# A nanobody against a Sarcocystidae dynein light chain

Our starting design is a nanobody that lies along a strand near the N-terminus of its target, a dynein light chain from Sarcocystidae, and reaches a neighboring helix with CDR3. Every structure and every change in binding here is a prediction, and nothing has been measured.

The target: MSLAKPVVRQADMDPAEVDFFINEATQALEICSTEQAVATYLKQQIQKRAEGAGGSTAWHVIVGRNFASNLTHETDHYLYFYIGQTGFLVWRTP

The starting nanobody: QVQLVESGGGLVQAGGSLRLSCAASGITSSIVWNGWYRQAPGKERELVAGIEVGSGNTYYADSVKGRFTISRDNAKNTVYLQMNSLKPEDTAVYYCAALVGYRGLYYYWGQGTQVTVSS

This is the structural model for those sequences.
């Protein structure tokens, strides 16, 4: 994967919102050196945007290479994607 | 900037075949990747197959490997999904997607075409 393009694997999310998460995750990978730092940075950006819009701040982020999940999320607030070999799972709860 | 129109959906019996088409229009020279997604009621939209523009490298979800084939006609800016050996669990709305690489990376989505596989 020469350009590390983001590939959505699963989504329950407004199409307009998908681009936000993908671009923030791309930026996180550029500036952070560990998966923990990437997850922290991404969650901070998501929460900052959510607070500015008056929305919920109960967002959760997993960053890693190979994982499975089974979770309950709010409708329209779930995105699972890869950038290169790095997987990203973001979701919101009440 | 990019519009995607799916066609080819319908009702088909298990074991049958369908061919989906997705025509892209607008500023299509920046499309770097195409995908087919599907969404059953109450479920997340999931990637079924993808293809890189240029290299032609493909991806398939495990659930469709060996049965579905993605291809692209670069001259027509059209991507296809050949679906063979269809099963009832393949029933979903199928969406075409394009990843555009111009001043960032952006997903564009079609409006979807229904595929219903009866037993």
């Amino acid at each position: 994967m020469s350009l590390a393009k983001p590939v959505v694997r699963q989504a329950d999310m407004d199409p307009a919102e998908v681009d936000f998460f993908i671009n923030e995750a791309t930026q996180a990978l550029e500036i952070c050196s560990t998966e923990q730092a990437v997850a922290t940075y991404l969650k901070q950006q998501i929460q900052k945007r959510a607070e500015g819009a008056g929305g919920s701040t109960a967002w959760h982020v997993i960053v890693g290479r190979n994982f499975a999940s089974n979770l309950t999320h709010e409708t329209d607030h779930y995105l699972y994607f890869y950038i290169g070999q790095t997987g990203f799972l973001v979701w919101r709860t009440p | 900037q990019v519009q995607l129109v799916e066609s080819g959906g319908g009702l088909v019996q298990a074991g049958g075949s369908l061919r989906l088409s997705c025509a892209a229009s607008g500023i299509t020279s920046s499309i770097v990747w195409n995908g087919w997604y599907r969404q059953a009621p109450g479920k997340e939209r999931e990637l079924v197959a993808g293809i890189e523009v240029g290299s032609g490298n493909t991806y398939y979800a495990d659930s469709v490997k060996g049965r579905f084939t993605i291809s692209r006609d670069n001259a027509k800016n059209t991507v296809y999904l050949q679906m063979n050996s269809l099963k009832p669990e393949d029933t979903a709305v199928y969406y075409c997607a394009a990843l555009v690489g111009y001043r960032g990376l952006y997903y564009y989505w079609g409006q979807g075409t229904q595929v219903t596989v009866s037993s």

We number sequentially along each chain, without an antibody numbering scheme. The binder's framework residues Tyr37, Arg45 and Leu47 hydrogen-bond to the backbone of target Val8, Ala11 and Arg9, respectively, and its Glu44 bonds to target His73. The CDRs cover the target's Lys5 to Arg9, plus Asp19 and Ile22 on the helix. In each round we substitute binder residues and compare the result with the baseline, the best design so far.

## Round 1: Tyr59Arg/Leu105Tyr

Modeling suggests that with Tyr59Arg/Leu105Tyr the binder loses much of its affinity. In the baseline, Tyr59 in CDR2 rests against target Arg9, and Leu105 in CDR3 against target Pro6. The variant has no reliable placement, and we cannot yet tell which substitution is responsible.

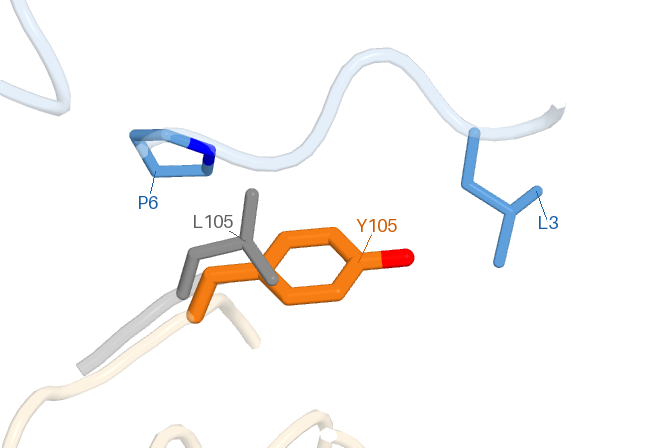
Leu105Tyr on the baseline pose near target Leu3 and Pro6, with the old side chain gray, the new one orange and target residues blue. Each close-up shows one of several predicted models, with close polar atoms joined by dashes; the discussion ignores those that don't recur across predictions.

## Round 2: Tyr59Arg

Tested alone, Tyr59Arg should come out far behind the baseline. Again the model cannot settle on a pose. Trading the ring beside target Arg9 for another positive charge probably brings repulsion, and this substitution could account for round 1 by itself.

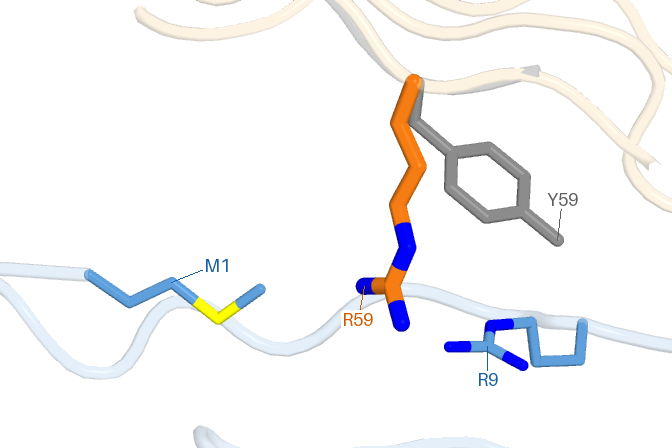
Tyr59Arg on the baseline pose, with target Met1 and Arg9.

## Round 3: Tyr106Lys

According to the model, Tyr106Lys probably leaves affinity about where it is. Tyr106 in CDR3 lies against target Asp19. Lysine forms a salt bridge there instead, and binder Tyr107 gains contact with target Pro6. The charge pair may simply repay the lost ring contact. We keep the starting design.

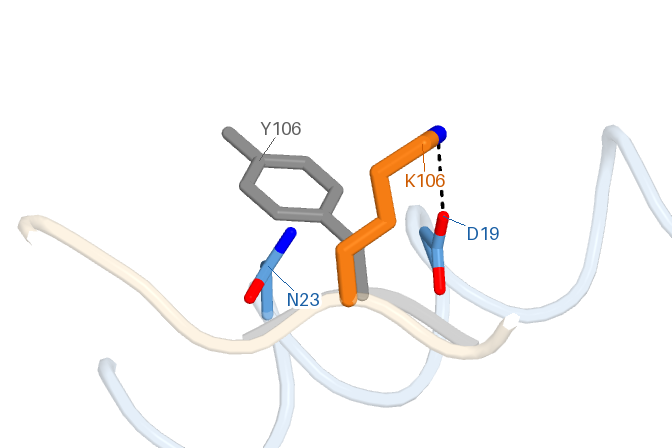
Tyr106Lys, with target Asp19 and Asn23.

## Round 4: Gly101Leu/Tyr107Glu

Now we look at Gly101Leu/Tyr107Glu, and the predicted call is sharply reduced binding. Within CDR3, Gly101 has no lasting target contact, but Tyr107 has many. Its side chain hydrogen-bonds to the backbone of target Pro6 and Val8 and nestles against Val8 and Ile22, while its own backbone bonds to Asp19. The variant cannot be placed with confidence. A charge in that greasy spot is a likely cause, though the two substitutions are not separated.

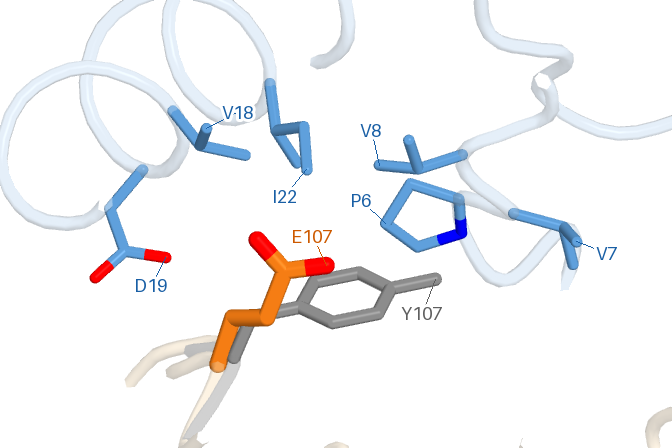
Tyr107Glu on the baseline pose, with target Pro6, Val8, Asp19 and Ile22.

## Round 5: Leu99Ser

Were the binder to take on Leu99Ser, we would expect a large loss of binding. Leu99 in CDR3 covers target Lys5 and Pro6, and with serine no dependable pose emerges. A small polar side chain presumably cannot replace that hydrophobic cover.

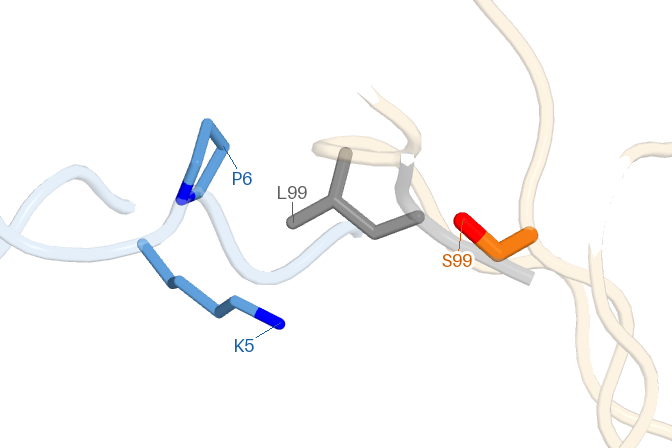
Leu99Ser, with target Lys5 and Pro6.

## Round 6: Tyr107Met

After Tyr107Met, the modeled interface is plausibly much less stable. The binder's position becomes uncertain. Methionine could suit target Val8 and Ile22, but it has neither a ring nor a hydroxyl to bond to the target backbone, so hydrophobicity alone seems insufficient.

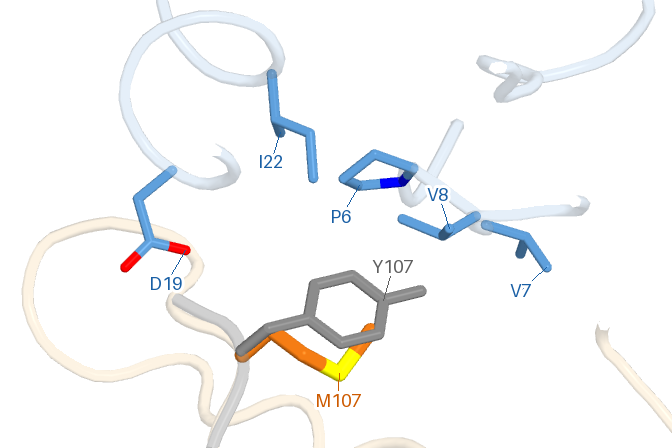
Tyr107Met on the baseline pose, with target Pro6, Val8, Asp19 and Ile22.

## Round 7: Tyr107Ile

Modeling suggests that Tyr107Ile costs the binder a great deal of affinity. Once more we get no trustworthy pose. Isoleucine is short and branched, and like methionine it cannot reproduce tyrosine's hydrogen bonds to target Pro6 and Val8.

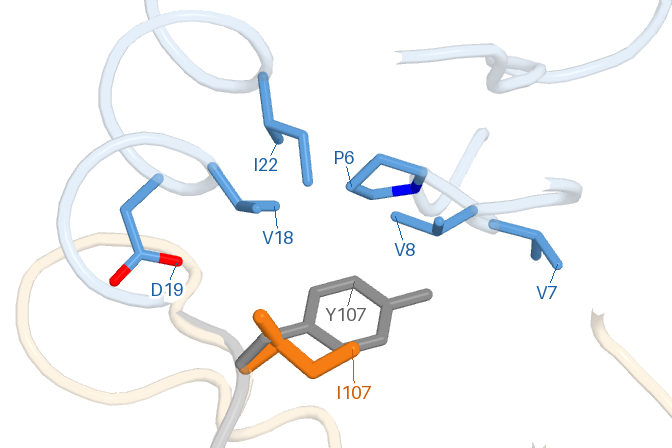
Tyr107Ile on the baseline pose, with target Pro6, Val8, Val18 and Ile22.

## Round 8: Trp33Tyr

If Trp33Tyr is tested, it is expected to finish far behind the baseline. Trp33 in CDR1 leans on target Val7, and the tyrosine variant finds no convincing placement. The broader indole may be needed, although that one contact hardly explains so large an effect.

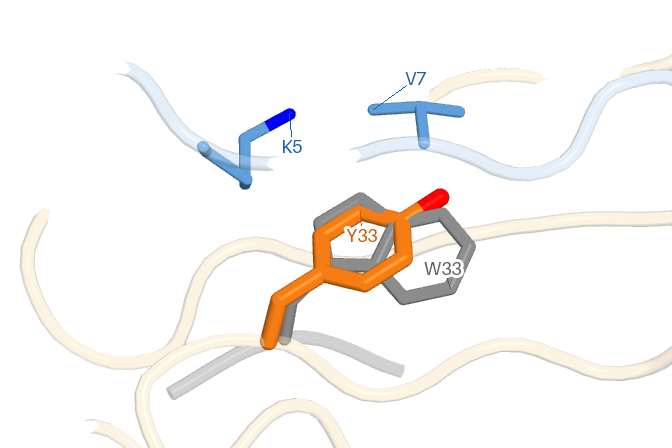
Trp33Tyr, with target Lys5 and Val7.

## Round 9: Tyr106Pro

The model says Tyr106Pro probably lowers affinity steeply. The pose that holds Tyr106 against target Asp19 gives way to an uncertain one. Proline offers little reach and no charge, and it may distort the backbone right beside binder Tyr107.

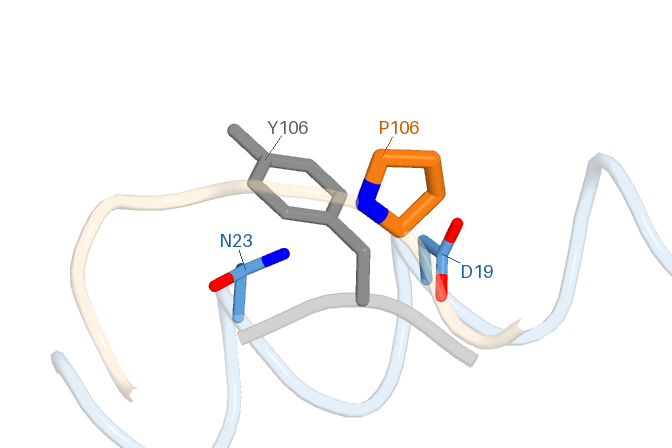
Tyr106Pro on the baseline pose, with target Asp19 and Asn23.

## Round 10: Tyr106Glu

For Tyr106Glu, the predicted call is much weaker binding. No reliable complex emerges. Glutamate would face target Asp19 with a like charge, and since lysine is tolerated here, repulsion is a reasonable inference.

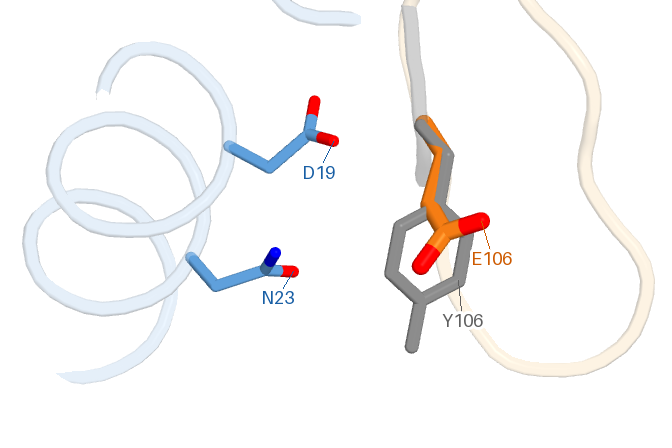
Tyr106Glu on the baseline pose, with target Asp19 and Asn23.

## Round 11: Tyr59Phe/Tyr106Arg

Were the binder to take on Tyr59Phe/Tyr106Arg, the predicted result would be improved binding. Phe59 keeps the contact with target Arg9, so the hydroxyl looks dispensable. Arg106 lies against target Asp19, as tyrosine does, and adds a salt bridge, as lysine does. Doing both may help, but neither substitution is tested alone, so the credit stays shared. This pair becomes the baseline.

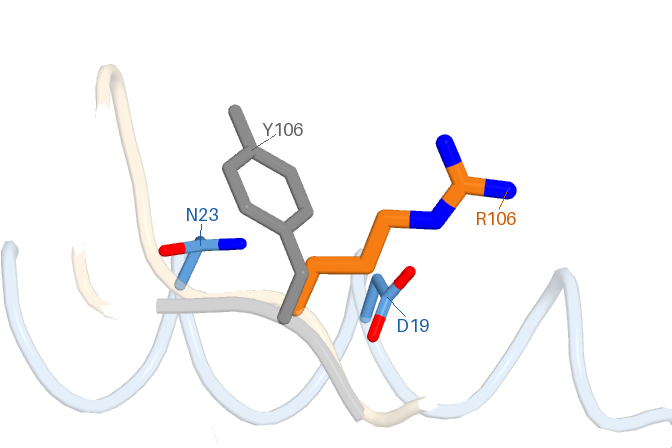
Tyr106Arg, with target Asp19 and Asn23.

## Round 12: Glu52Asp

With Glu52Asp, the computed interface is plausibly more stable. Glu52 in CDR2 only grazes target Lys5, whereas aspartate forms a salt bridge with it. The charge is unchanged, so the shorter side chain probably positions it better. We carry Asp52 forward.

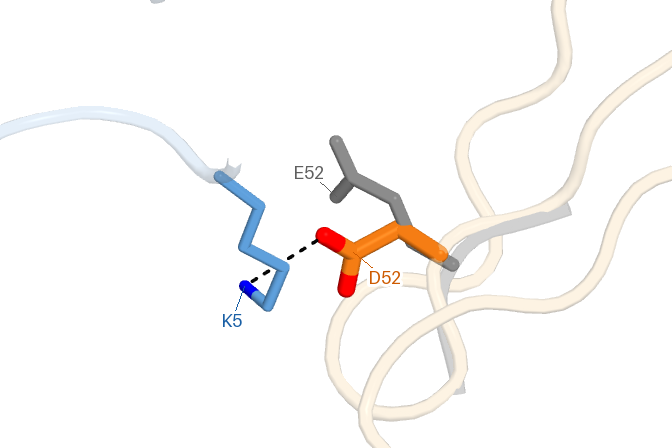
Glu52Asp, with target Lys5.

## Round 13: Leu105Tyr

Modeling suggests that with Leu105Tyr the binder gains affinity. In the current baseline, Leu105 touches target Pro6 and Ile22, and its backbone hydrogen-bonds to Asn23. Tyrosine keeps all of that and also reaches Lys5, perhaps because its ring spans more surface. In round 1, on a different baseline, Tyr59Arg may have masked this benefit. Tyr105 joins the baseline.

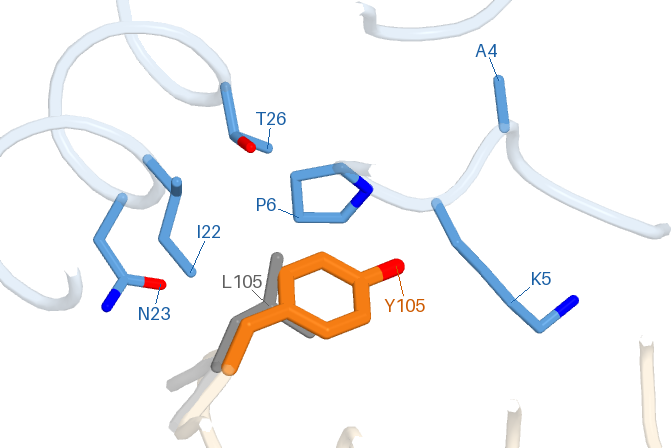
Leu105Tyr, with target Lys5, Pro6, Ile22 and Asn23.

## Round 14: Phe59Trp

If we test Phe59Trp, it is predicted to come out about level with the baseline. Tryptophan sits against target Arg9 just as phenylalanine does, with no new partner. An aromatic face seems to be enough, and we stay with Phe59.

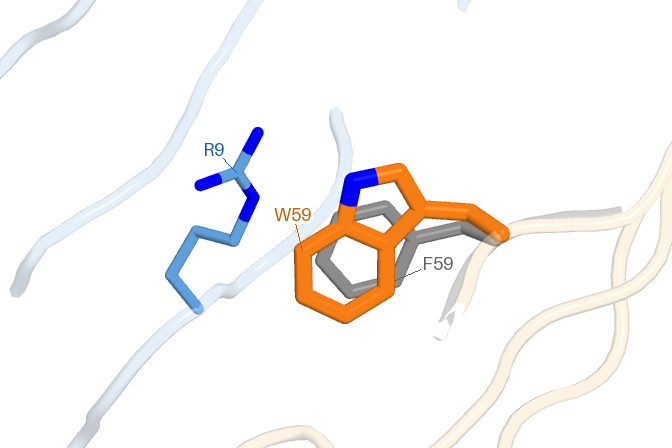
Phe59Trp, with target Arg9.

## Round 15: Tyr105Pro

By the model's account, Tyr105Pro probably lowers affinity greatly. Proline retains none of tyrosine's contacts with target Lys5, Pro6, Ile22 and Asn23, and binder Arg106 no longer rests on target Asp19. Lacking both the aromatic ring and a backbone NH, proline probably unseats this stretch of CDR3.

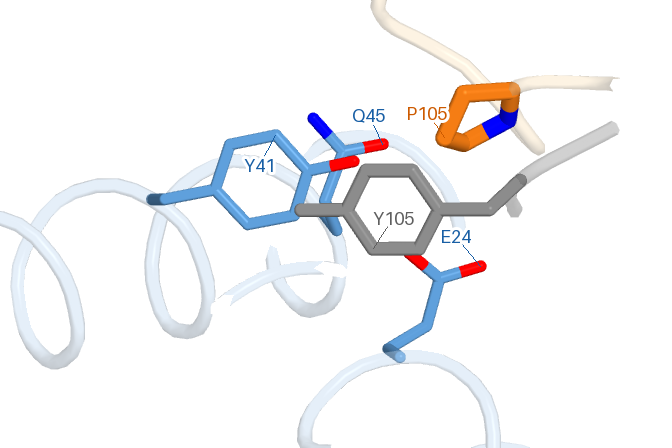
Tyr105Pro, with the old binder laid onto the new pose, near target Glu24, Tyr41 and Gln45.

## Round 16: Tyr105Ile/Tyr107Met

Next comes Tyr105Ile/Tyr107Met, where the predicted call is a large drop in binding. Both tyrosines bridge the target's N-terminal stretch and its helix, and without them the binder has no dependable placement. Tyr107Met is already damaging on the starting design, so we cannot isolate the part Ile105 plays.

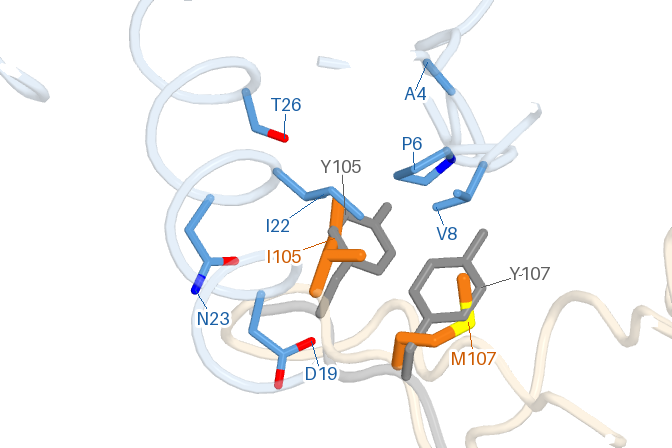
Tyr105Ile/Tyr107Met, with target Pro6, Val8, Asp19, Ile22 and Asn23.

## Round 17: Tyr105Ile

Were the binder to take on Tyr105Ile alone, the model would expect a large loss of binding. Isoleucine still touches target Pro6 and Ile22 and keeps the backbone bond to Asn23, losing only Lys5. Leucine makes those same contacts, so they do not fully explain the size of the drop. Branching close to the backbone may suit this loop poorly.

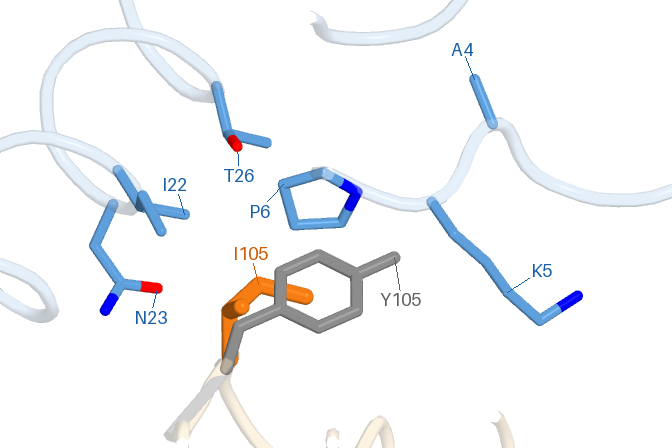
Tyr105Ile, with target Lys5, Pro6, Ile22 and Asn23.

## What this target wants from a binder

The best design is the one from round 13, carrying Glu52Asp/Tyr59Phe/Leu105Tyr/Tyr106Arg. It is predicted to bind far better than the start, with a confidently modeled interface.

Its sequence: QVQLVESGGGLVQAGGSLRLSCAASGITSSIVWNGWYRQAPGKERELVAGIDVGSGNTFYADSVKGRFTISRDNAKNTVYLQMNSLKPEDTAVYYCAALVGYRGYRYYWGQGTQVTVSS

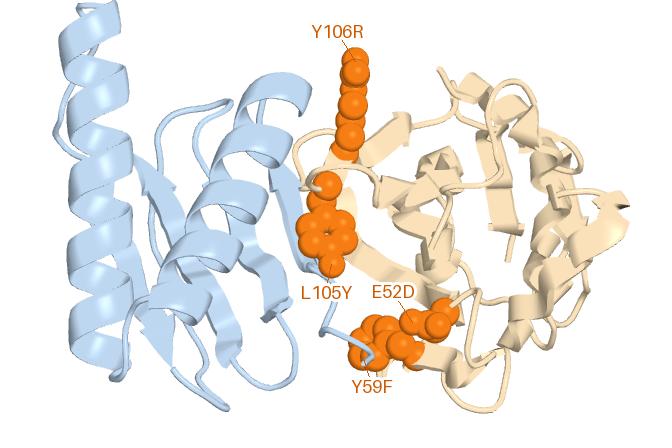
The whole final complex, with the target pale blue, the binder pale orange and the side chains that differ from the start as orange spheres.

The predictions favor a binder that holds the target's N-terminal stretch and helix together. Tyr107 appears central, combining hydrogen bonds to the target backbone with hydrophobic contact at Val8 and Ile22. Tyr105 spans target Lys5, Pro6 and Ile22, while Leu99 covers Pro6 and Trp33 covers Val7. The framework contacts from binder positions 37, 44, 45 and 47 persist, though we never vary them.

Around that core, the predictions favor a short acid at binder position 52 for target Lys5, and an aromatic ring at 59 for target Arg9. Position 106, facing target Asp19, accepts tyrosine or a long basic side chain. The best design has arginine there, although its final model shows close contact without the salt bridge seen in round 11.

They disfavor like charges facing each other at binder positions 59 and 106, proline at 105 or 106, isoleucine at 105, smaller side chains at 33 or 99, and every replacement tried for Tyr107.